# Swaps in a nanobody against a Paenibacillus HTH HARE-type domain

The target is an HTH HARE-type domain-containing protein from Paenibacillus, possibly a single domain of it: MTKVTQTQAVIEAMKQKGGYATLKELYVDVRQVEGVEWKTKTPDATIRRIVQNQKYFFKIRAGLWGLNEMKDSLPLEVIENNESNK

The starting binder is a nanobody (VHH): QVQLVESGGGLVQAGGSLRLSCAASGADIRLYFMTWFRQAPGKEREFVAAVGSNGGSATYLPSVKGRFTISRDNAKNTVYLQMSSLKPEDTAVYYCGGRGFDRRTGTGSTFYWGQGTQVTVSS

Co-folded model of the target and the binder:
């Protein structure tokens, strides 16, 4: 089985959710990605750190994150414009 | 109500091909993330393939990549799974799923699922 980094596990989990997911969804779904090692029983803090990597991820709103690779294919209703009138 | 109905399953010889269809009603699949899962008796459900809303990128289970192709026909509101080079280990019930945006919660909806279609690959 090919080794999978923790970052790649989050990317894969997000791809399987359509390119965006809440943190709560990620806390569960990332554990189902094969080939990754988690050093703790609750990888929540690690996942919160991983989604900060702006190479791969962007924040849609509090608790909801998107995958840059799929940003242009997300429904417009999912995308949040930062600080513009809303 | 969103409804997904799978069809196209059946019995096929190893090495053969099948095309599964997933007809949607109550939702416009252009706005939906669409997916296929499968489940063999006594095994957990297994992700097979997915395609993003409005023609987004496809993702595949590694063991089917290169043999299976997911596609959509937006005019028919239908998603397909083209399966080629079928192997006995592909035998399973195949389920179509979909996820849209839920404006009430401001997040993605729960997944909607069909009833499944049986694929049996004989040697």
């Amino acid at each position: 089985m090919t080794k999978v980094t923790q970052t790649q596990a989050v990317i894969e989990a997000m791809k399987q959710k359509g390119g965006y997911a809440t943190l709560k969804e990620l806390y569960v779904d990332v554990r189902q990605v094969e080939g990754v090692e988690w050093k703790t029983k609750t990888p929540d803090a690690t996942i919160r750190r991983i989604v900060q990597n702006q190479k791969y991820f962007f924040k849609i709103r509090a608790g909801l994150w998107g995958l840059n690779e799929m940003k242009d294919s997300l429904p417009l209703e999912v995308i949040e414009n930062n600080e513009s009138n809303k | 109500q969103v409804q997904l109905v799978e069809s196209g399953g059946g019995l096929v010889q190893a090495g053969g091909s099948l095309r599964l269809s997933c007809a949607a009603s109550g939702a416009d699949i252009r706005l939906y993330f669409m997916t296929w899962f499968r489940q063999a008796p006594g095994k957990e459900r297994e992700f097979v393939a997915a395609v993003g809303s409005n023609g987004g990128s496809a993702t595949y289970l590694p063991s089917v990549k290169g043999r299976f192709t997911i596609s959509r026909d937006n005019a028919k509101n239908t998603v397909y799974l083209q399966m080629s080079s079928l192997k006995p280990e592909d035998t399973a019930v195949y389920y179509c799923g979909g996820r849209g945006f839920d404006r009430r919660t401001g997040t993605g909806s729960t997944f909607y699922w069909g009833q499944g279609t049986q694929v049996t690959v004989s040697s």

The site spans helical residues of the target such as Lys17, Glu25, Asp72 and Ser73, strand residues such as Tyr20, Thr22 and Arg61, and loop residues such as Gly18 and Pro75. Numbering runs sequentially along each chain, with no antibody scheme. All structures and effects on binding come from a prediction model, and none is measured.

Each mutant is made from, and compared with, the best design so far, called the template. The first template is the starting nanobody, which the model cannot place reliably on the target.

Mutant 1. What does swapping Thr107 to Leu in CDR3 do? With the template's pose uncertain, the threonine has no known partners. Result: The swap is predicted to be deleterious, and the template stays. The mutant's pose is also uncertain, so contacts offer no explanation.

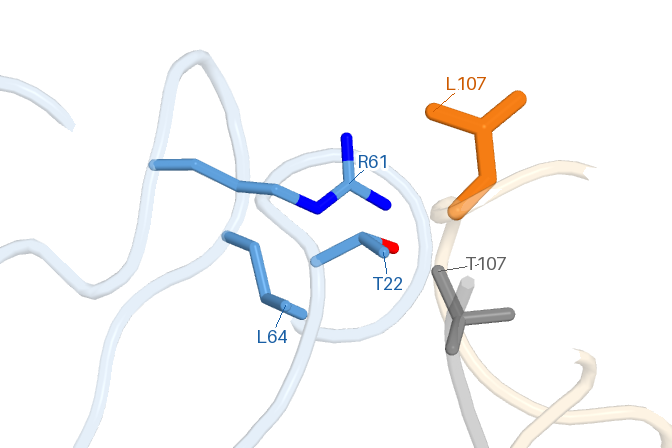
Thr107 to Leu near target Thr22, Arg61 and Leu64, with the old side chain gray, the new one orange and target residues blue. Only one of the repeated predictions is pictured each time, with dashes for its possible hydrogen bonds; some don't hold up in repeat predictions, and the text doesn't count them.

Mutant 2. How do Ser53 to Arg in CDR2 and Phe101 to Leu in CDR3 fare together? Neither old residue has dependable contacts. Result: The modelled interface deteriorates, and both swaps are dropped. The binder still has no settled position, and the two effects cannot be separated.

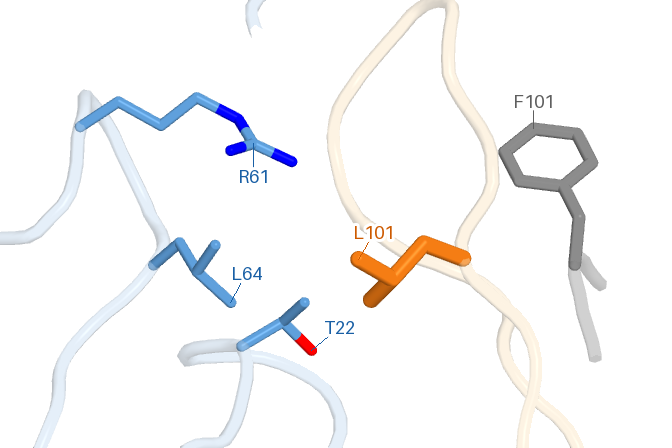
Phe101 to Leu near target Thr22, Arg61 and Leu64, with the old binder laid onto the new pose.

Mutant 3. What follows from Gly56 to Ala in CDR2, another position with no established partners? Result: The swap is predicted to diminish binding and is discarded. Alanine restricts the backbone more than glycine, but without a reliable pose the cause remains unknown.

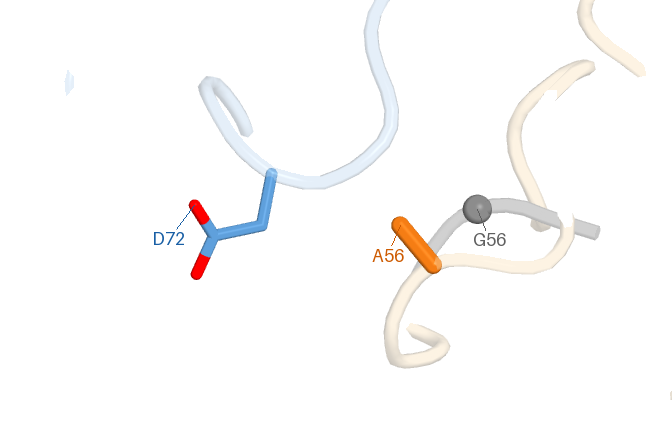
Gly56 to Ala near target Asp72, with the old binder laid onto the new pose.

Mutant 4. What happens with Phe33 to Asn in CDR1, where an aromatic ring with no assignable contacts gives way to a small amide? Result: The modelled interface improves, and this mutant becomes the template. A credible pose emerges, with Asn33 hydrogen bonding to the backbone of target Gly18 and Ser73 and resting against Pro75. The amide probably helps by linking two distant parts of the target chain through bonds that a phenyl ring cannot form.

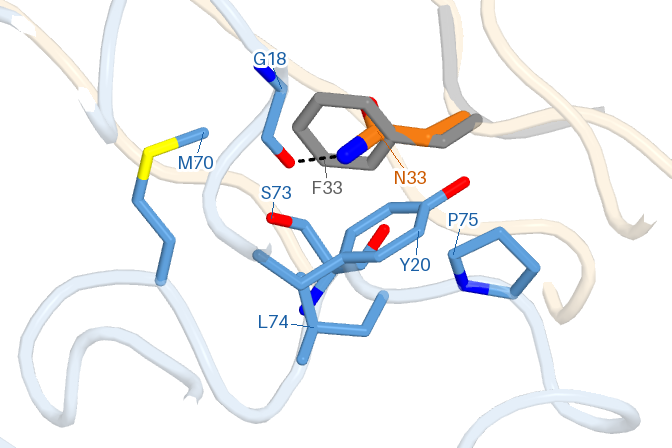
Phe33 to Asn among target Gly18, Tyr20, Ser73 and Pro75, with the old binder laid onto the new pose.

Mutant 5. Asn54 in CDR2 lies against target Leu76. What does Asn54 to Trp do? Result: Predicted binding diminishes, so the template is unchanged. The model can no longer place the binder with confidence. Although tryptophan could in principle suit a leucine neighbour, it may be too bulky here.

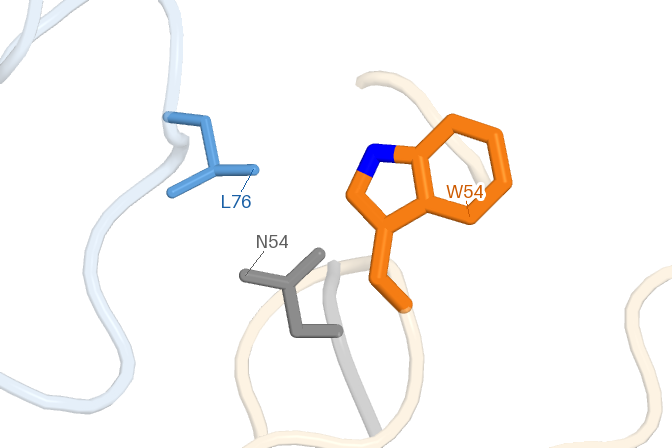
Asn54 to Trp beside target Leu76, with the mutant laid onto the earlier design's pose.

Mutant 6. What is the effect of Arg99 to Lys with Gly106 to Ile, both in CDR3? Arg99 forms a salt bridge with target Glu25 and lies along Lys17 and Tyr20, hydrogen bonding to their backbone despite sharing the lysine's charge. The backbone of Gly106 bonds to target Arg61. Result: The pair is predicted to be strongly deleterious and is rejected. The pose becomes unreliable. Lysine may fail to reproduce arginine's bonds, or isoleucine may distort the loop; this mutant cannot tell us which.

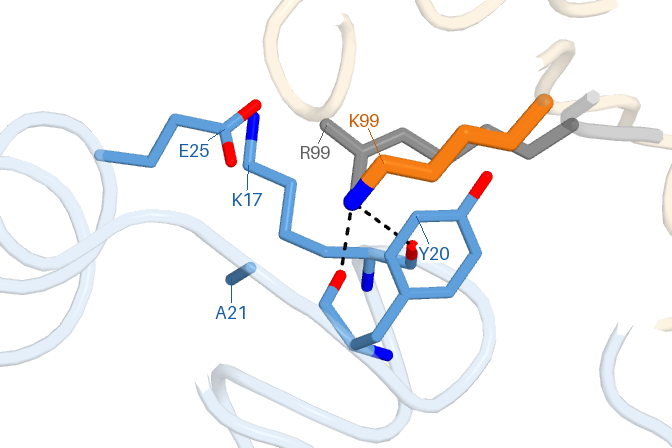
Arg99 to Lys among target Lys17, Tyr20, Ala21 and Glu25.

Mutant 7. Val51 in CDR2 only grazes target Ser73. What comes of Val51 to Ala? Result: The modelled interface improves greatly, and Ala51 is carried forward. Its backbone hydrogen bonds to target Ser73. Binder Ser53 now also meets Ser73, bonds to its backbone, and forms a backbone-to-backbone bond with target Asp72, while binder Ser57 eases away from Asp72. Trimming the branched side chain seems to let CDR2 settle against this helix.

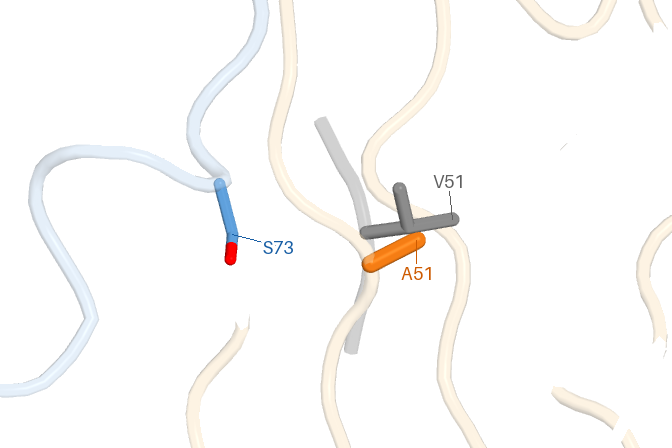
Val51 to Ala beside target Ser73.

Mutant 8. Phe101 in CDR3 rests on target Glu77 and Val78. How does Phe101 to Tyr compare? Result: The swap is predicted to be neutral, and the template keeps phenylalanine. Tyrosine touches the same residues, which suggests that the ring makes the contact and the hydroxyl adds little.

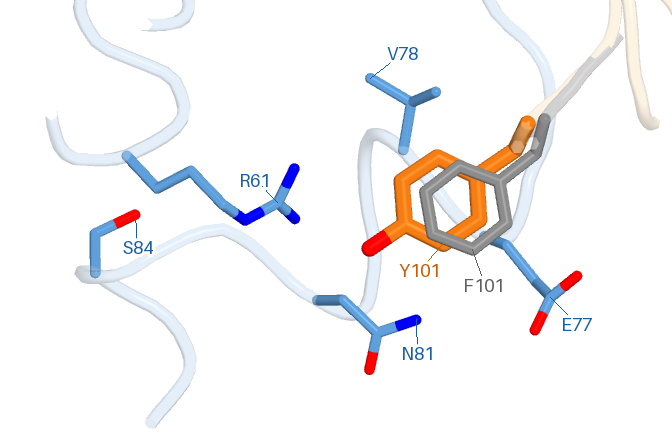
Phe101 to Tyr near target Arg61, Glu77 and Val78.

Mutant 9. What about Ser57 to Ala in CDR2, where the serine just brushes target Asp72 and Ser73? Result: The modelled interface is essentially unchanged, and the swap is not retained. Alanine makes the same faint contacts, so the hydroxyl appears dispensable.

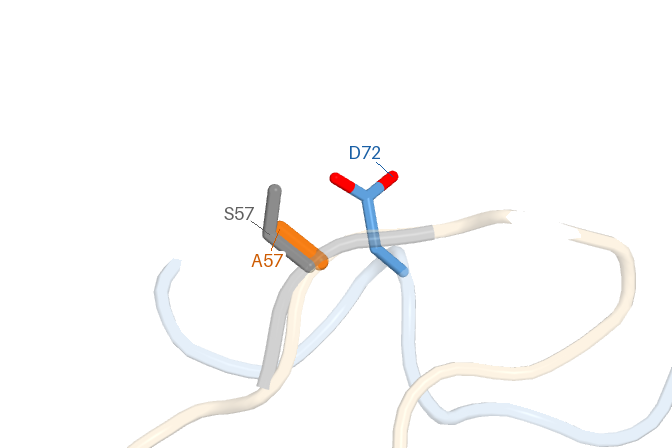
Ser57 to Ala beside target Asp72.

Mutant 10. What do Gly108 to Pro and Phe111 to Leu do together in CDR3? Gly108 scarcely reaches target Tyr20, and Phe111 leans on target Lys17. Result: The pair is predicted to boost binding, and both swaps enter the template. Pro108 nestles against target Tyr20, Thr22 and Leu64, whereas Leu111 only skims Gln16. Binder Asn33 gains contact with target Tyr20 and a further hydrogen bond to Ser73, and binder Arg103 reaches target Glu77. Binder Ala51 loses its bond to Ser73, and Thr107 leaves target Thr22. Proline plausibly covers a nonpolar patch and stiffens the loop, but neither swap is tested alone.

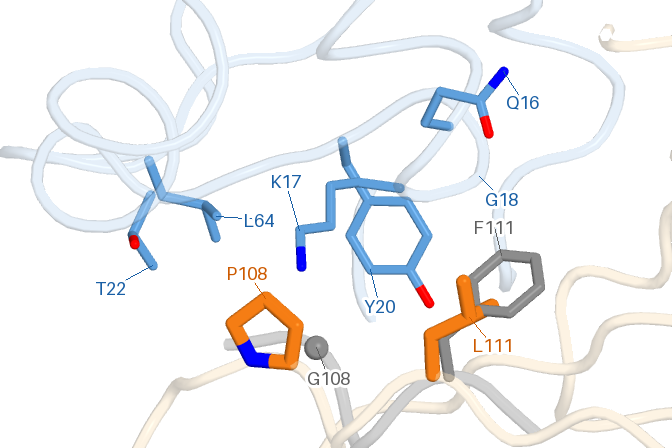
Gly108 to Pro and Phe111 to Leu near target Gln16, Lys17, Tyr20, Thr22 and Leu64.

Mutant 11. Ala51 now makes only glancing contact with target Ser73. What happens on swapping Ala51 to Val? Result: The modelled interface deteriorates sharply, so alanine stays. Valine's own contact is equally faint, but binder Ser53 loses its bonds to the backbone of target Asp72 and Ser73 and bonds to that of Leu76 instead. Binder Asn33 loses its added bond to Ser73. As in mutant 7, position 51 appears to act through the placement of other residues.

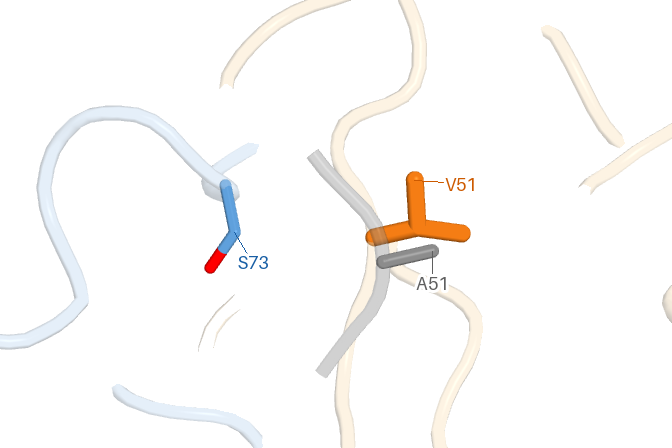
Ala51 to Val beside target Ser73.

Mutant 12. Ser53 sits against target Ser73, bonds to its backbone, and pairs backbone to backbone with target Asp72. What does Ser53 to Leu do? Result: Predicted binding holds about level, and the template stands. Leucine gives up the bond to Ser73 but still touches that residue and keeps the pairing with Asp72. The serine hydroxyl therefore seems replaceable.

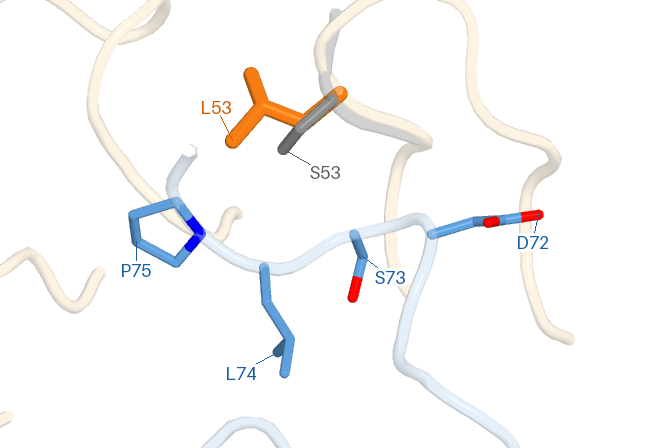
Ser53 to Leu near target Asp72, Ser73, Leu74 and Pro75.

Mutant 13. How do Ala51 to Thr in CDR2 and Gly100 to Ile in CDR3 fare? Ala51 grazes target Ser73, and the backbone of Gly100 hydrogen bonds to target Tyr20. Result: Together they are predicted to diminish binding greatly, and neither is kept. Thr51 still only grazes Ser73, while Ile100 loses the bond to Tyr20. Binder Ser53 parts from the backbone of target Asp72, and binder Asn33 loses Tyr20 and its added Ser73 bond, although binder Phe101 gains target Leu64. Threonine is branched like valine and isoleucine may crowd Tyr20, so either could be responsible.

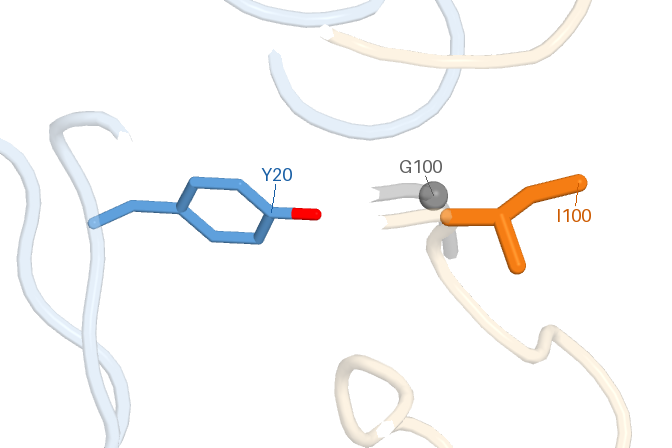
Gly100 to Ile beside target Tyr20.

Mutant 14. Asn33 bonds to the backbone of target Gly18 and Ser73, makes a further bond to Ser73, and touches Gly18, Tyr20 and Pro75. What follows from Asn33 to His? Result: The modelled interface deteriorates markedly, and asparagine remains. Histidine keeps the bonds to the target backbone and extends its contact to Leu74, but lacks the further Ser73 bond. Binder Ser53 loses its bonds to target Asp72 and Ser73, binder Phe47 leaves target Lys15, and binder Glu44 nears the like-charged target Glu12. A new bond from binder Thr59 to Ser73 does not compensate. The larger ring probably shifts the whole binder.

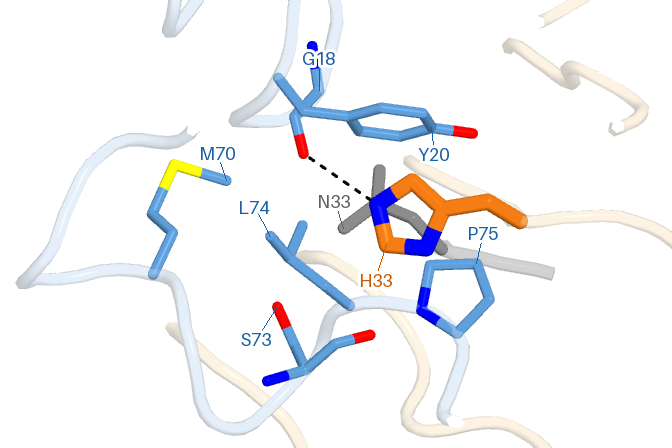
Asn33 to His among target Gly18, Tyr20, Ser73, Leu74 and Pro75.

Mutant 15. What does Arg99 to Lys do on its own? The arginine bridges to target Glu25, lies along Lys17 and Tyr20 and bonds to their backbone, while its own backbone bonds to Tyr20. Result: The swap is predicted to be highly deleterious and is discarded. As in mutant 6, no reliable pose survives. Positive charge alone is apparently insufficient, probably because arginine's broad guanidinium group can engage several partners at once.

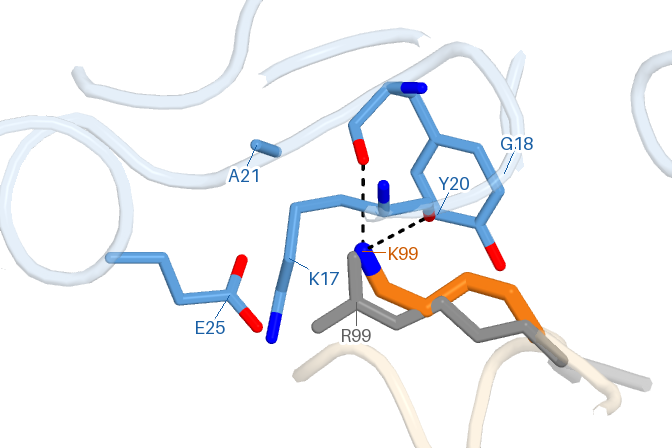
Arg99 to Lys among target Lys17, Gly18, Tyr20 and Glu25.

Mutant 16. What is the effect of Ser53 to Tyr, at the residue that bonds to the backbone of target Asp72 and Ser73? Result: Predicted binding diminishes, and the template keeps serine. Tyrosine retains the Asp72 pairing and spreads across target Ser73, Leu74, Pro75 and Leu76. It loses the Ser73 bond, but so does the tolerated leucine, so the contacts do not explain the decline. The ring may be too large to fit comfortably.

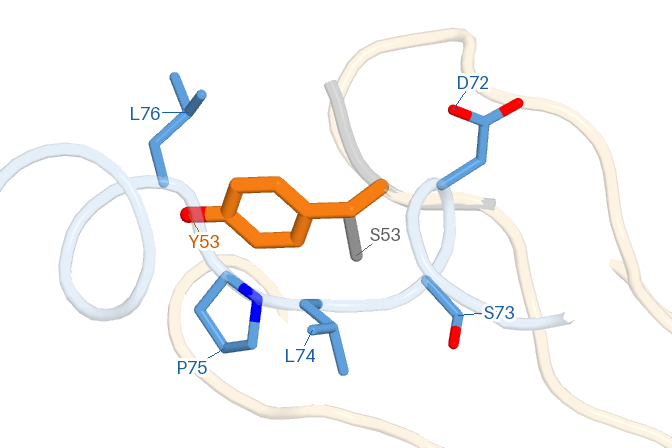
Ser53 to Tyr along target Asp72, Ser73, Leu74, Pro75 and Leu76.

Mutant 17. What do Tyr32 to Thr in CDR1 and Ser53 to Asp in CDR2 do together? Tyr32 lightly touches target Pro75, and Ser53 bonds to target Asp72 and Ser73. Result: The modelled interface deteriorates severely, and both swaps are dropped. Thr32 still brushes Pro75, but Asp53 loses the serine's bonds and only skims target Leu74, Pro75 and Leu76. Binder Asn33 loses target Tyr20 and its added Ser73 bond, and the backbone of binder Arg99 releases Tyr20. Repulsion from target Asp72 is plausible, though a role for Thr32 cannot be excluded.

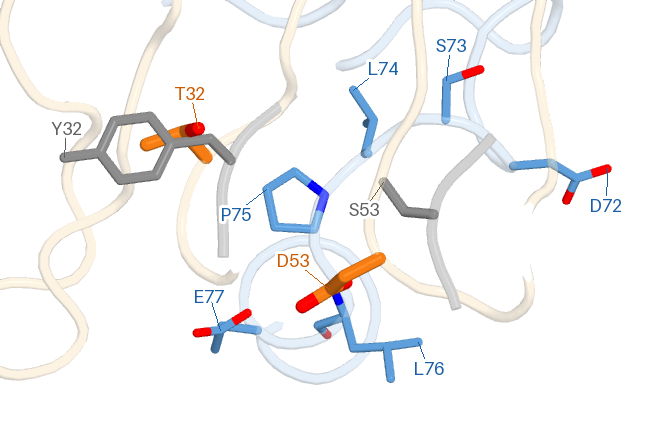
Ser53 to Asp and Tyr32 to Thr near target Asp72, Ser73, Pro75 and Leu76.

The best design overall is mutant 10, which carries Phe33 to Asn, Val51 to Ala, Gly108 to Pro and Phe111 to Leu. It has a confident pose and is predicted to bind far better than the start.

Its sequence is: QVQLVESGGGLVQAGGSLRLSCAASGADIRLYNMTWFRQAPGKEREFVAAAGSNGGSATYLPSVKGRFTISRDNAKNTVYLQMSSLKPEDTAVYYCGGRGFDRRTGTPSTLYWGQGTQVTVSS

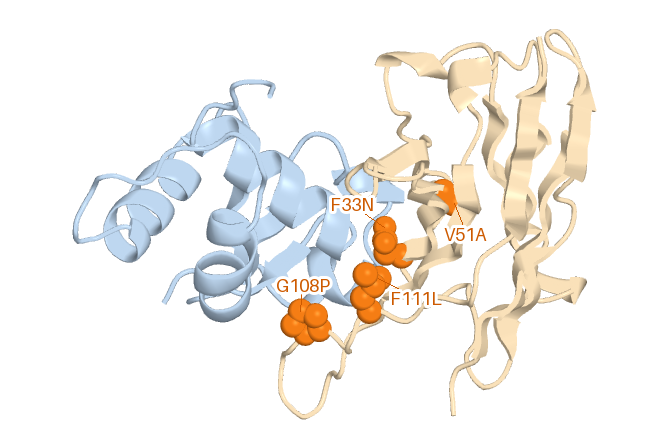
The final complex, with the target pale blue, the binder pale orange and side chains that differ from the start as orange spheres.

What does this target want? The predictions favor a binder that hydrogen bonds to its exposed backbone around Lys17 to Tyr20 and at Asp72 and Ser73. Asparagine at binder position 33 links those stretches, and arginine at 99 grips the first while pairing with target Glu25. A small alanine at 51 appears to let residue 53, either serine or leucine, meet the Asp72 backbone.

In CDR3, the favored design has glycines at 100 and 106 bonding to target Tyr20 and Arg61, a ring at 101 against Val78, and Arg103 in a salt bridge with Glu77. Pro108 covers target Tyr20, Thr22 and Leu64, and is supported only in combination with Leu111. Binder Phe37, Glu44, Arg45, Phe47 and Thr59 extend the interface to target Lys15, Gln16, Glu34, Glu69 and Met70, but are untested.

The predictions disfavor phenylalanine or histidine at binder position 33, valine at 51, tyrosine at 53, tryptophan at 54 and lysine at 99. Thr51, Asp53, Ile100 and Ile106 are suspect, though each appears only alongside another swap. Above all, the predictions favor side chains compact enough to preserve the backbone hydrogen bonds over larger ones that merely touch more of the target.